Scientist: The target is Excinuclease ABC subunit B: METYEEKKNLILDMIAFSTEDGVLPKKDYDFLFVIANALDLEKGDFNNLFLLDLPKITAKTGFRRMQQFYRLAFLMHEGKILNTNESNTIHQISISMGINPDATKKVLKKIEKAPNTVITPEALQKIYKEFHD

The starting minibinder is: EEEEEEEEGEVSAESLVRQAKEMMRLIDNRKSLSKEEKRAFKGFIIFGPVSQAKENGLNIYEVLKRLFQ

The two are predicted to dock like this:
């Protein structure tokens, strides 16, 4: 259970993570508004979040986002094989993080084939470059 | 609901909430993650179950309310 302030900070992270090159698409704004309402955040407080500086950890795209996704995916696979619904959820998360779906497939395949082996940063960067310029 | 035998294409609000709460619990228990990283990962996780709820015609608002209760 989060406090009201923790809920605001969570939404602020999600704004930063959805904002690309200083732009937040209308559909993502509408989506965030639904989430804020479900958390009982008042509209004025939600709107005021857009005046704040965005958290650094969630504001970047590119290879850093691939590294963050890999860490999340690895944690989710620790000691188990994911079912179809869990795998679909991880794919949706990767899409929201701005990761090429084919890169996601390759990363998840590597995790499943070697679940106790950490993908090196060099190997991960090679996958990233393969599907991004 | 209690014994959600995982079947492809059948998704319930309860199963999504259970899945998301488990993911958040794993994040919270990970000592190598900073407080800020844990919060960011929880934000990333929220988009997964919400997208799944939308694709399966589930009430997104109800899923979120249950997730944060």
């Amino acid at each position: 259970m989060e406090t009201y302030e923790e809920k605001k900070n969570l939404i602020l992270d999600m704004i930063a993570f959805s904002t690309e090159d200083g732009v937040l698409p209308k559909k993502d704004y509408d989506f965030l508004f639904v989430i804020a309402n479900a958390l009982d955040l008042e509209k004025g407080d939600f709107n005021n979040l857009f005046l704040l500086d965005l958290p650094k950890i969630t504001a970047k795209t590119g290879f850093r986002r691939m590294q963050q996704f890999y860490r999340l995916a690895f944690l989710m696979h620790e000691g188990k094989i994911l079912n179809t619904n869990e795998s679909n959820t991880i794919h949706q998360i990767s899409i929201s993080m701005g990761i090429n779906p084919d890169a996601t497939k390759k990363v998840l395949k590597k995790i499943e084939k070697a679940p106790n082996t950490v993908i090196t940063p060099e190997a991960l960067q090679k996958i990233y470059k393969e599907f991004h310029d | 609901e209690e014994e959600e035998e995982e079947e492809e294409g059948e998704v319930s609000a309860e199963s999504l909430v259970r899945q998301a709460k488990e993911m958040m619990r794993l994040i919270d228990n990970r000592k190598s993650l900073s407080k800020e990283e844990k919060r960011a990962f929880k934000g990333f996780i929220i988009f997964g179950p919400v997208s799944q709820a939308k694709e399966n015609g589930l009430n997104i608002y109800e899923v979120l309310k249950r997730l944060f209760q």

How does it sit?

Colleague: Its second helix lays F44, I46, F47 and V50 across target L10, M14, F17, F31 and M97, while R39 and E37 pair with target D13 and R71. Helix 1 meets target L72, M76 and T89, and helix 3 covers target I35 to L39. These structures are computed, so every binding effect is a prediction, not a measurement.

Scientist: Take binder mutations G43->A, F44->R, S51->A and Y61->K. G43 grazes target L10, M14 and F17; F44 touches target F17, Q68 and M97; S51 meets target Q92; Y61 meets target N37 and A38. Which way does affinity move?

Colleague: Upward in the prediction, so all four stay. The pose shifts: A51 reaches target F31, and K61 forms a salt bridge with target D40. These gains may outweigh placing R44 near the target's positive R65, though no mutation is isolated.

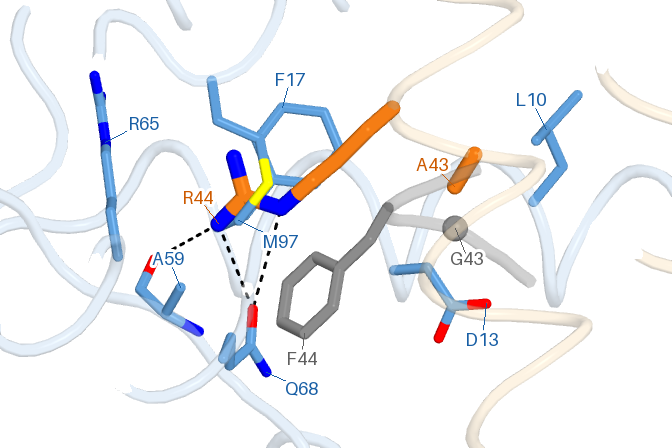
F44->R and G43->A near target D13, F17 and R65, with old side chains gray, new ones orange and target residues blue. These views use one predicted model apiece and draw its polar contacts as dashes; a bond that most other predictions lack is treated as absent in the text.

Scientist: Do A43->I, R44->Y, L64->D and F68->R impair binding? A43 skims target D13, R44 touches target F17 and M97, L64 meets target L39, and F68 meets target E2 and L10.

Colleague: Yes, predicted binding suffers badly, and no reliable pose emerges. Charges beside the target's leucines, or crowding at binder position 43, could be responsible.

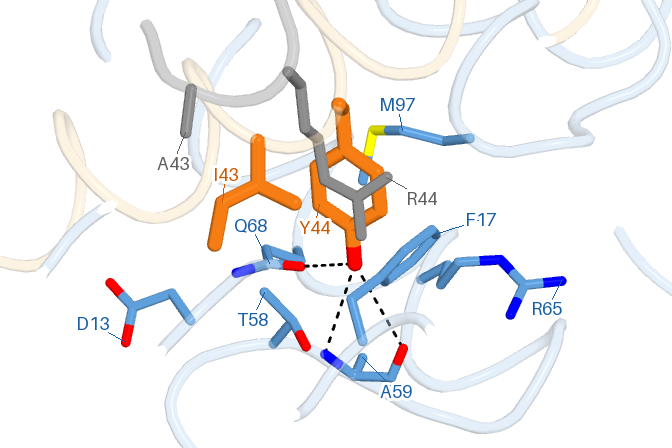
R44->Y and A43->I near target D13, F17 and M97.

Scientist: Would L26->P, R30->K, I45->E and F47->Y make a stronger partner? L26 touches target T89, R30 pairs with target E78, I45 grazes target I93, and F47 lies against target M14, F17, F31 and I35.

Colleague: No, a far weaker one is predicted, with its placement uncertain. Proline may disrupt helix 1, and burying glutamate is probably costly.

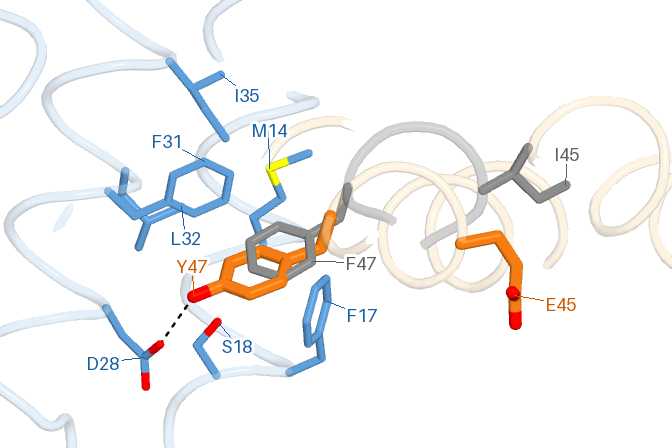
F47->Y and I45->E, with target M14, F17 and F31.

Scientist: Predict the direction for R39->E, F41->S and A43->T in helix 2. R39 pairs with target D13, F41 touches target L72, and A43 brushes target F17.

Colleague: Steeply downward for predicted affinity. There is no dependable pose, but glutamate could repel target D13, and serine gives up hydrophobic bulk.

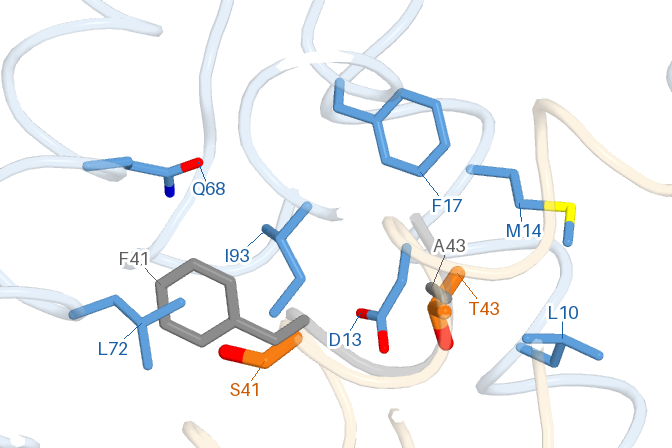
A43->T and F41->S, overlaid on the earlier pose, near target D13, F17 and L72.

Scientist: Does R39->Y alone hurt? Besides its salt bridge, the arginine touches target N9.

Colleague: Yes, modelled binding is severely impaired, with no convincing placement. Tyrosine lacks a positive charge for target D13, which suggests that this pairing anchors helix 2.

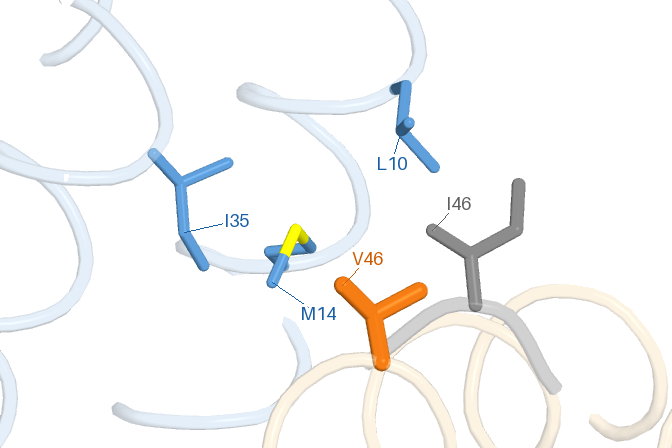
I46->V near target L10, M14 and I35, shown for comparison with the following design.

Scientist: Consider L26->G, E37->K and I46->V.

Colleague: That design comes before R39->Y in the sequence of designs. L26 touches target T89, E37 pairs with target R71, and I46 meets target L10 and M14. A much weaker partner is predicted, without a trustworthy pose. Lysine may repel target R71, while glycine and valine offer less packing surface. Like R39->Y, it leaves the best design so far unchanged.

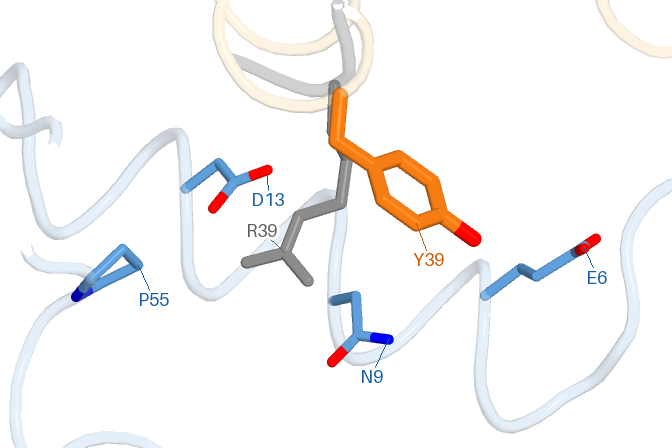
R39->Y, overlaid on the earlier pose, near target N9 and D13.

Scientist: Which way do S32->K and F68->L shift affinity? Loop residue S32 touches target L75 and hydrogen-bonds to target E78; F68 rests on target E2 and L10.

Colleague: Upward; predicted affinity rises, and both are kept. K32 forms a salt bridge with target E78 and a backbone hydrogen bond to target R71. L68 keeps the same partners, so the charge pair is a plausible cause, though it is not isolated.

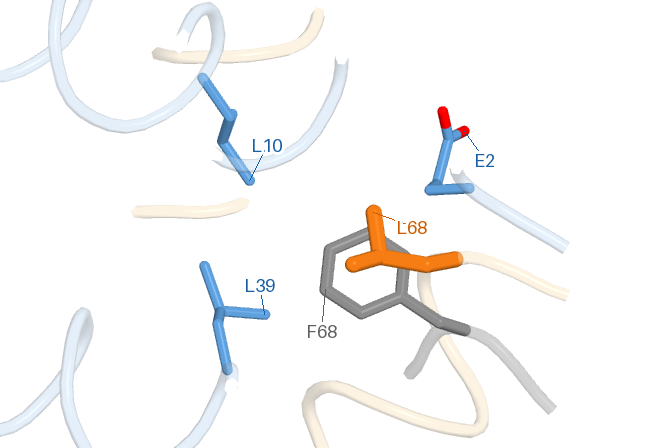
F68->L near target E2, L10 and L39.

Scientist: Does R30->L impair binding? This loop arginine now touches target L75 and M76 and hydrogen-bonds to the former's backbone.

Colleague: No, predicted binding improves, making this the best design so far. L30 loses the hydrogen bond but keeps both neighbours. Leucine probably suits that hydrophobic patch, especially with binder K32 already pairing with target E78.

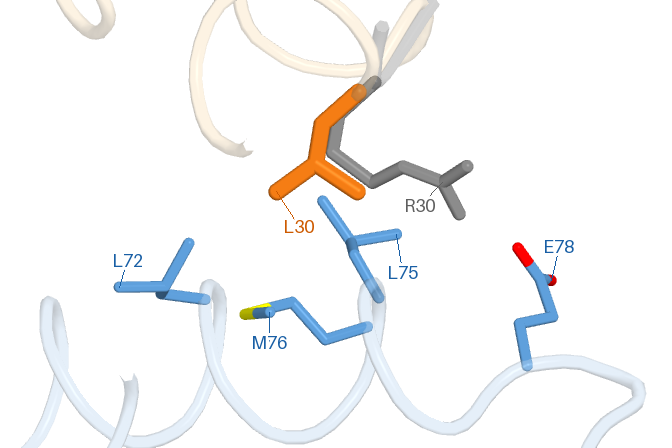
R30->L near target L75, M76 and E78.

Scientist: Could L33->H, R44->I, F47->A and A51->L give a stronger partner? L33 touches target L75, R44 meets target F17 and M97, and F47 and A51 share target F31.

Colleague: No, a far weaker one is expected, and its pose is unresolved. Removing the central ring at binder position 47 may leave a cavity, although the other mutations could contribute.

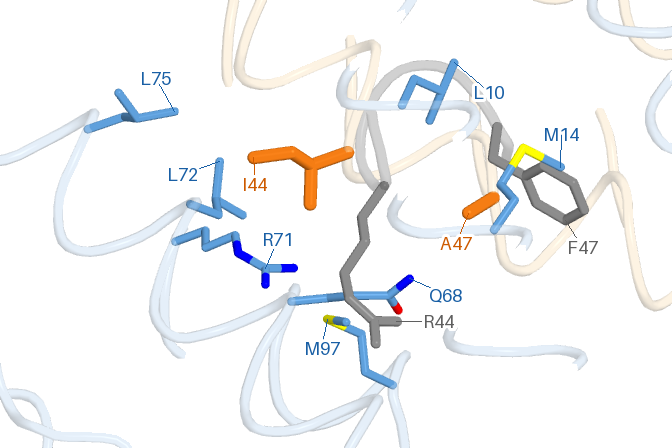
R44->I and F47->A, with target M14, Q68 and M97.

Scientist: Where does Q69->S send affinity? This terminal glutamine has no lasting target contact.

Colleague: In neither direction; predicted affinity is about the same. Serine makes no steady contact either, which probably explains it. Q69 stays.

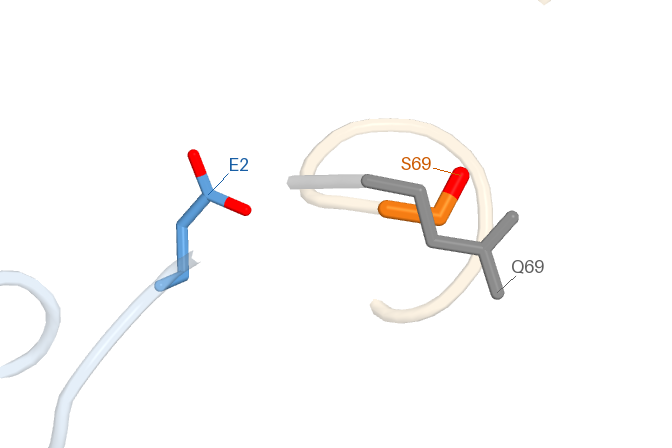
Q69->S, with target E2.

Scientist: Do L26->N and L33->M harm binding? L26 now touches target M76, E86 and T89, and L33 rests on target L75.

Colleague: Yes, greatly, according to the prediction. No clear pose emerges, but polar asparagine may suit target M76 poorly, and methionine may fit the loop less well.

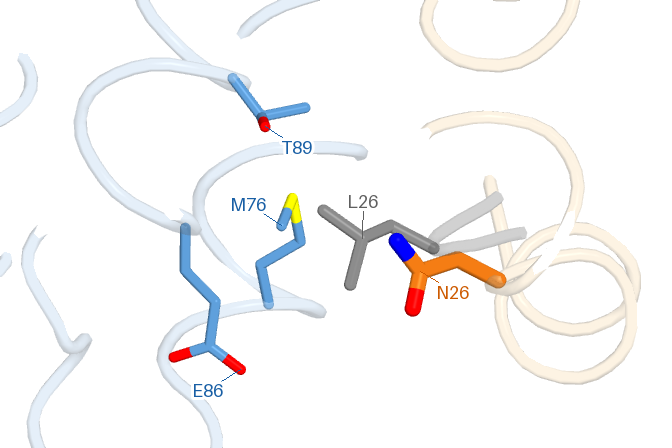
L26->N, overlaid on the earlier pose, near target M76, E86 and T89.

Scientist: Do F41->Y, R44->F, K61->I and L68->F beat the best design so far? F41 touches target Q68, L72 and M97; R44 meets target F17 and M97; K61 pairs with target D40; L68 touches target L10.

Colleague: No, the predicted partner is much weaker. Y41 hydrogen-bonds to the backbone of target Q68 but leaves target M97, and I61 loses the salt bridge. Those losses may outweigh the extra packing by F44 and F68.

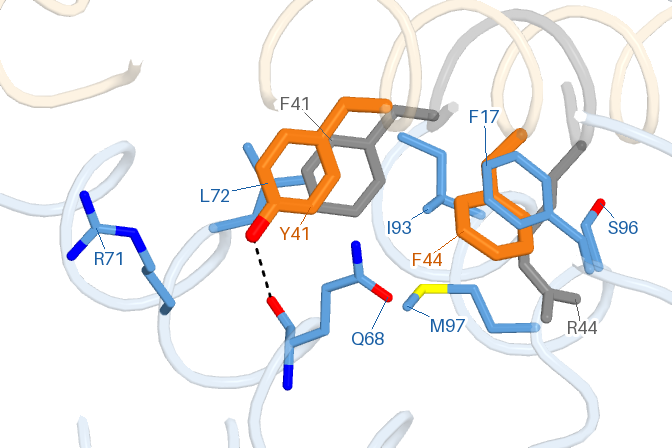
R44->F and F41->Y near target F17, Q68 and M97.

Scientist: Predict the shift for Q19->E, V50->A and I60->V. Q19 has no steady partner, V50 touches target F31 and I35, and I60 grazes target V34 and A38.

Colleague: Downward; computed affinity drops. E19 stays free, A50 keeps both partners, and V60 skims only target V34. The contacts explain little, though smaller side chains may pack less snugly.

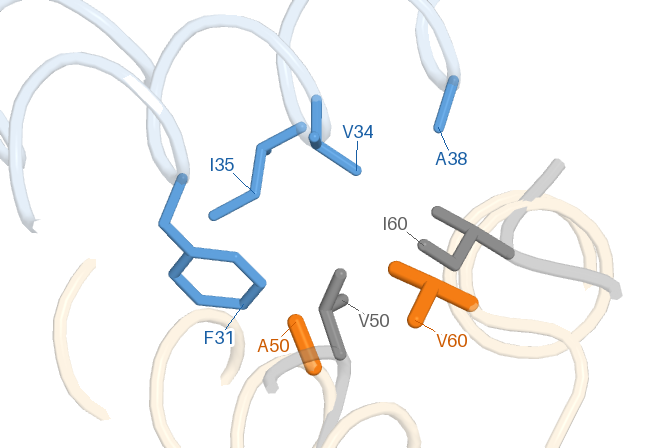
V50->A and I60->V near target F31, V34 and I35.

Scientist: Do E22->I, L26->V and F47->Y impair binding? E22 has no regular contact, L26 meets target M76, E86 and T89, and F47 lies on target M14, F17 and F31.

Colleague: No, modelled binding improves, and all three carry forward. I22 brushes target T89, and V26 retains target M76 and T89. Y47 keeps the ring's packing and adds a hydrogen bond to target D28. That bond may help, but its share is not isolated.

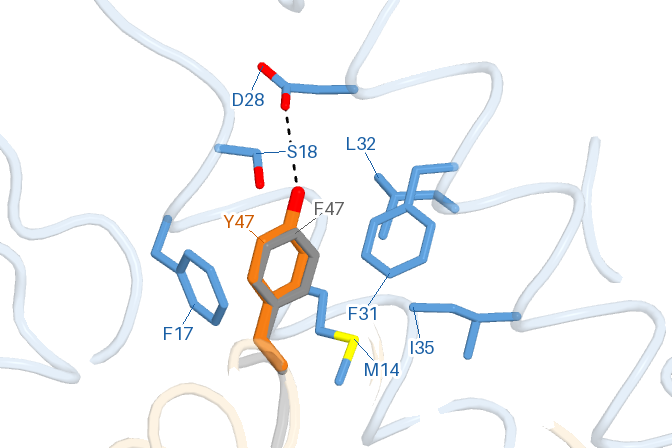
F47->Y near target M14, F17, D28 and F31.

Scientist: Would R44->A and K54->M make a stronger partner? R44 touches target F17 and M97 and now hydrogen-bonds to the backbone of target K60; K54 rests on target F31.

Colleague: No, a far weaker one is predicted. A44 retains only target F17, while M54 adds target V34. Losing arginine's reach and hydrogen bond seems the likelier cost.

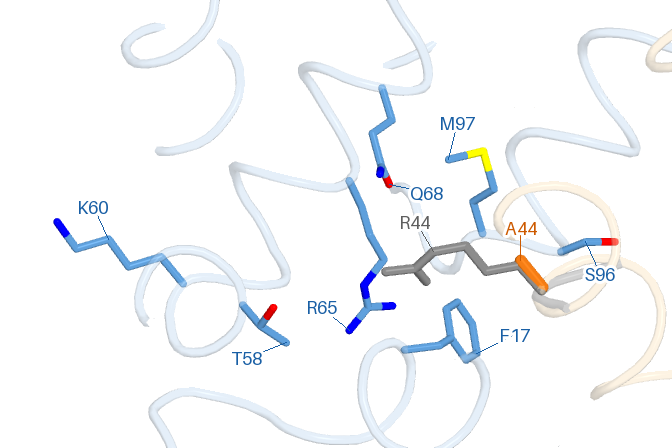
R44->A near target F17, K60 and M97.

Scientist: Which direction for V50->A alone? The valine sits against target F31 and I35.

Colleague: Downward; predicted affinity falls. A50 keeps target I35 but loses target F31, suggesting that valine's branches fill useful space. V50 stays.

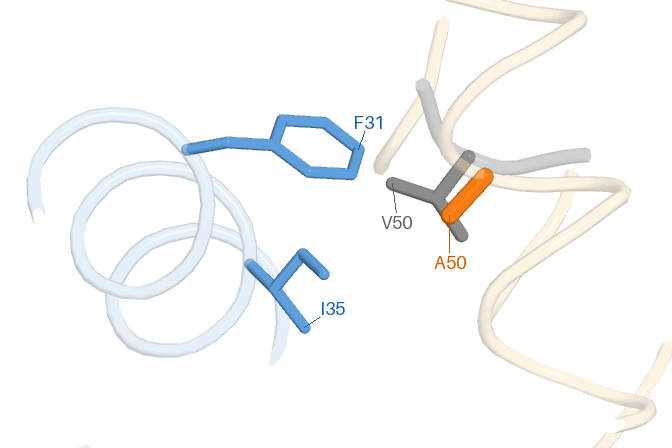
V50->A near target F31 and I35.

Scientist: Which design is best overall?

Colleague: The one carrying E22->I, L26->V, R30->L, S32->K, G43->A, F44->R, F47->Y, S51->A, Y61->K and F68->L, predicted to bind far better than the start: EEEEEEEEGEVSAESLVRQAKIMMRVIDNLKKLSKEEKRAFKARIIYGPVAQAKENGLNIKEVLKRLLQ

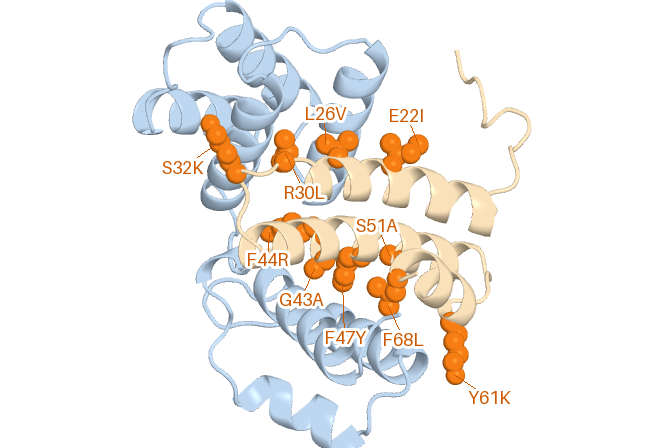
The final complex, with the target pale blue, the binder pale orange and changed side chains as orange spheres.

Scientist: What does this target want from a binder?

Colleague: The predictions favor a hydrophobic face on helix 2: F41 against target L72 and M97, and I46, Y47 and V50 across target L10, M14, F17, F31 and I35, with small alanines at binder positions 43 and 51. Nonpolar binder V26, L30 and L33 cover target L75 and M76, while L64 and L68 extend the packing from helix 3.

Around that core, they favor complementary charges: binder R39, E37, K32 and K61 opposite target D13, R71, E78 and D40, respectively. Binder R44 and Y47 combine packing with hydrogen bonds. Single mutations support L30, R39 and V50 most directly, while the other preferences rest on grouped mutations or contacts alone. The predictions argue against breaking those charge pairs, shrinking or charging the central hydrophobic residues, and putting proline or glycine at binder position 26.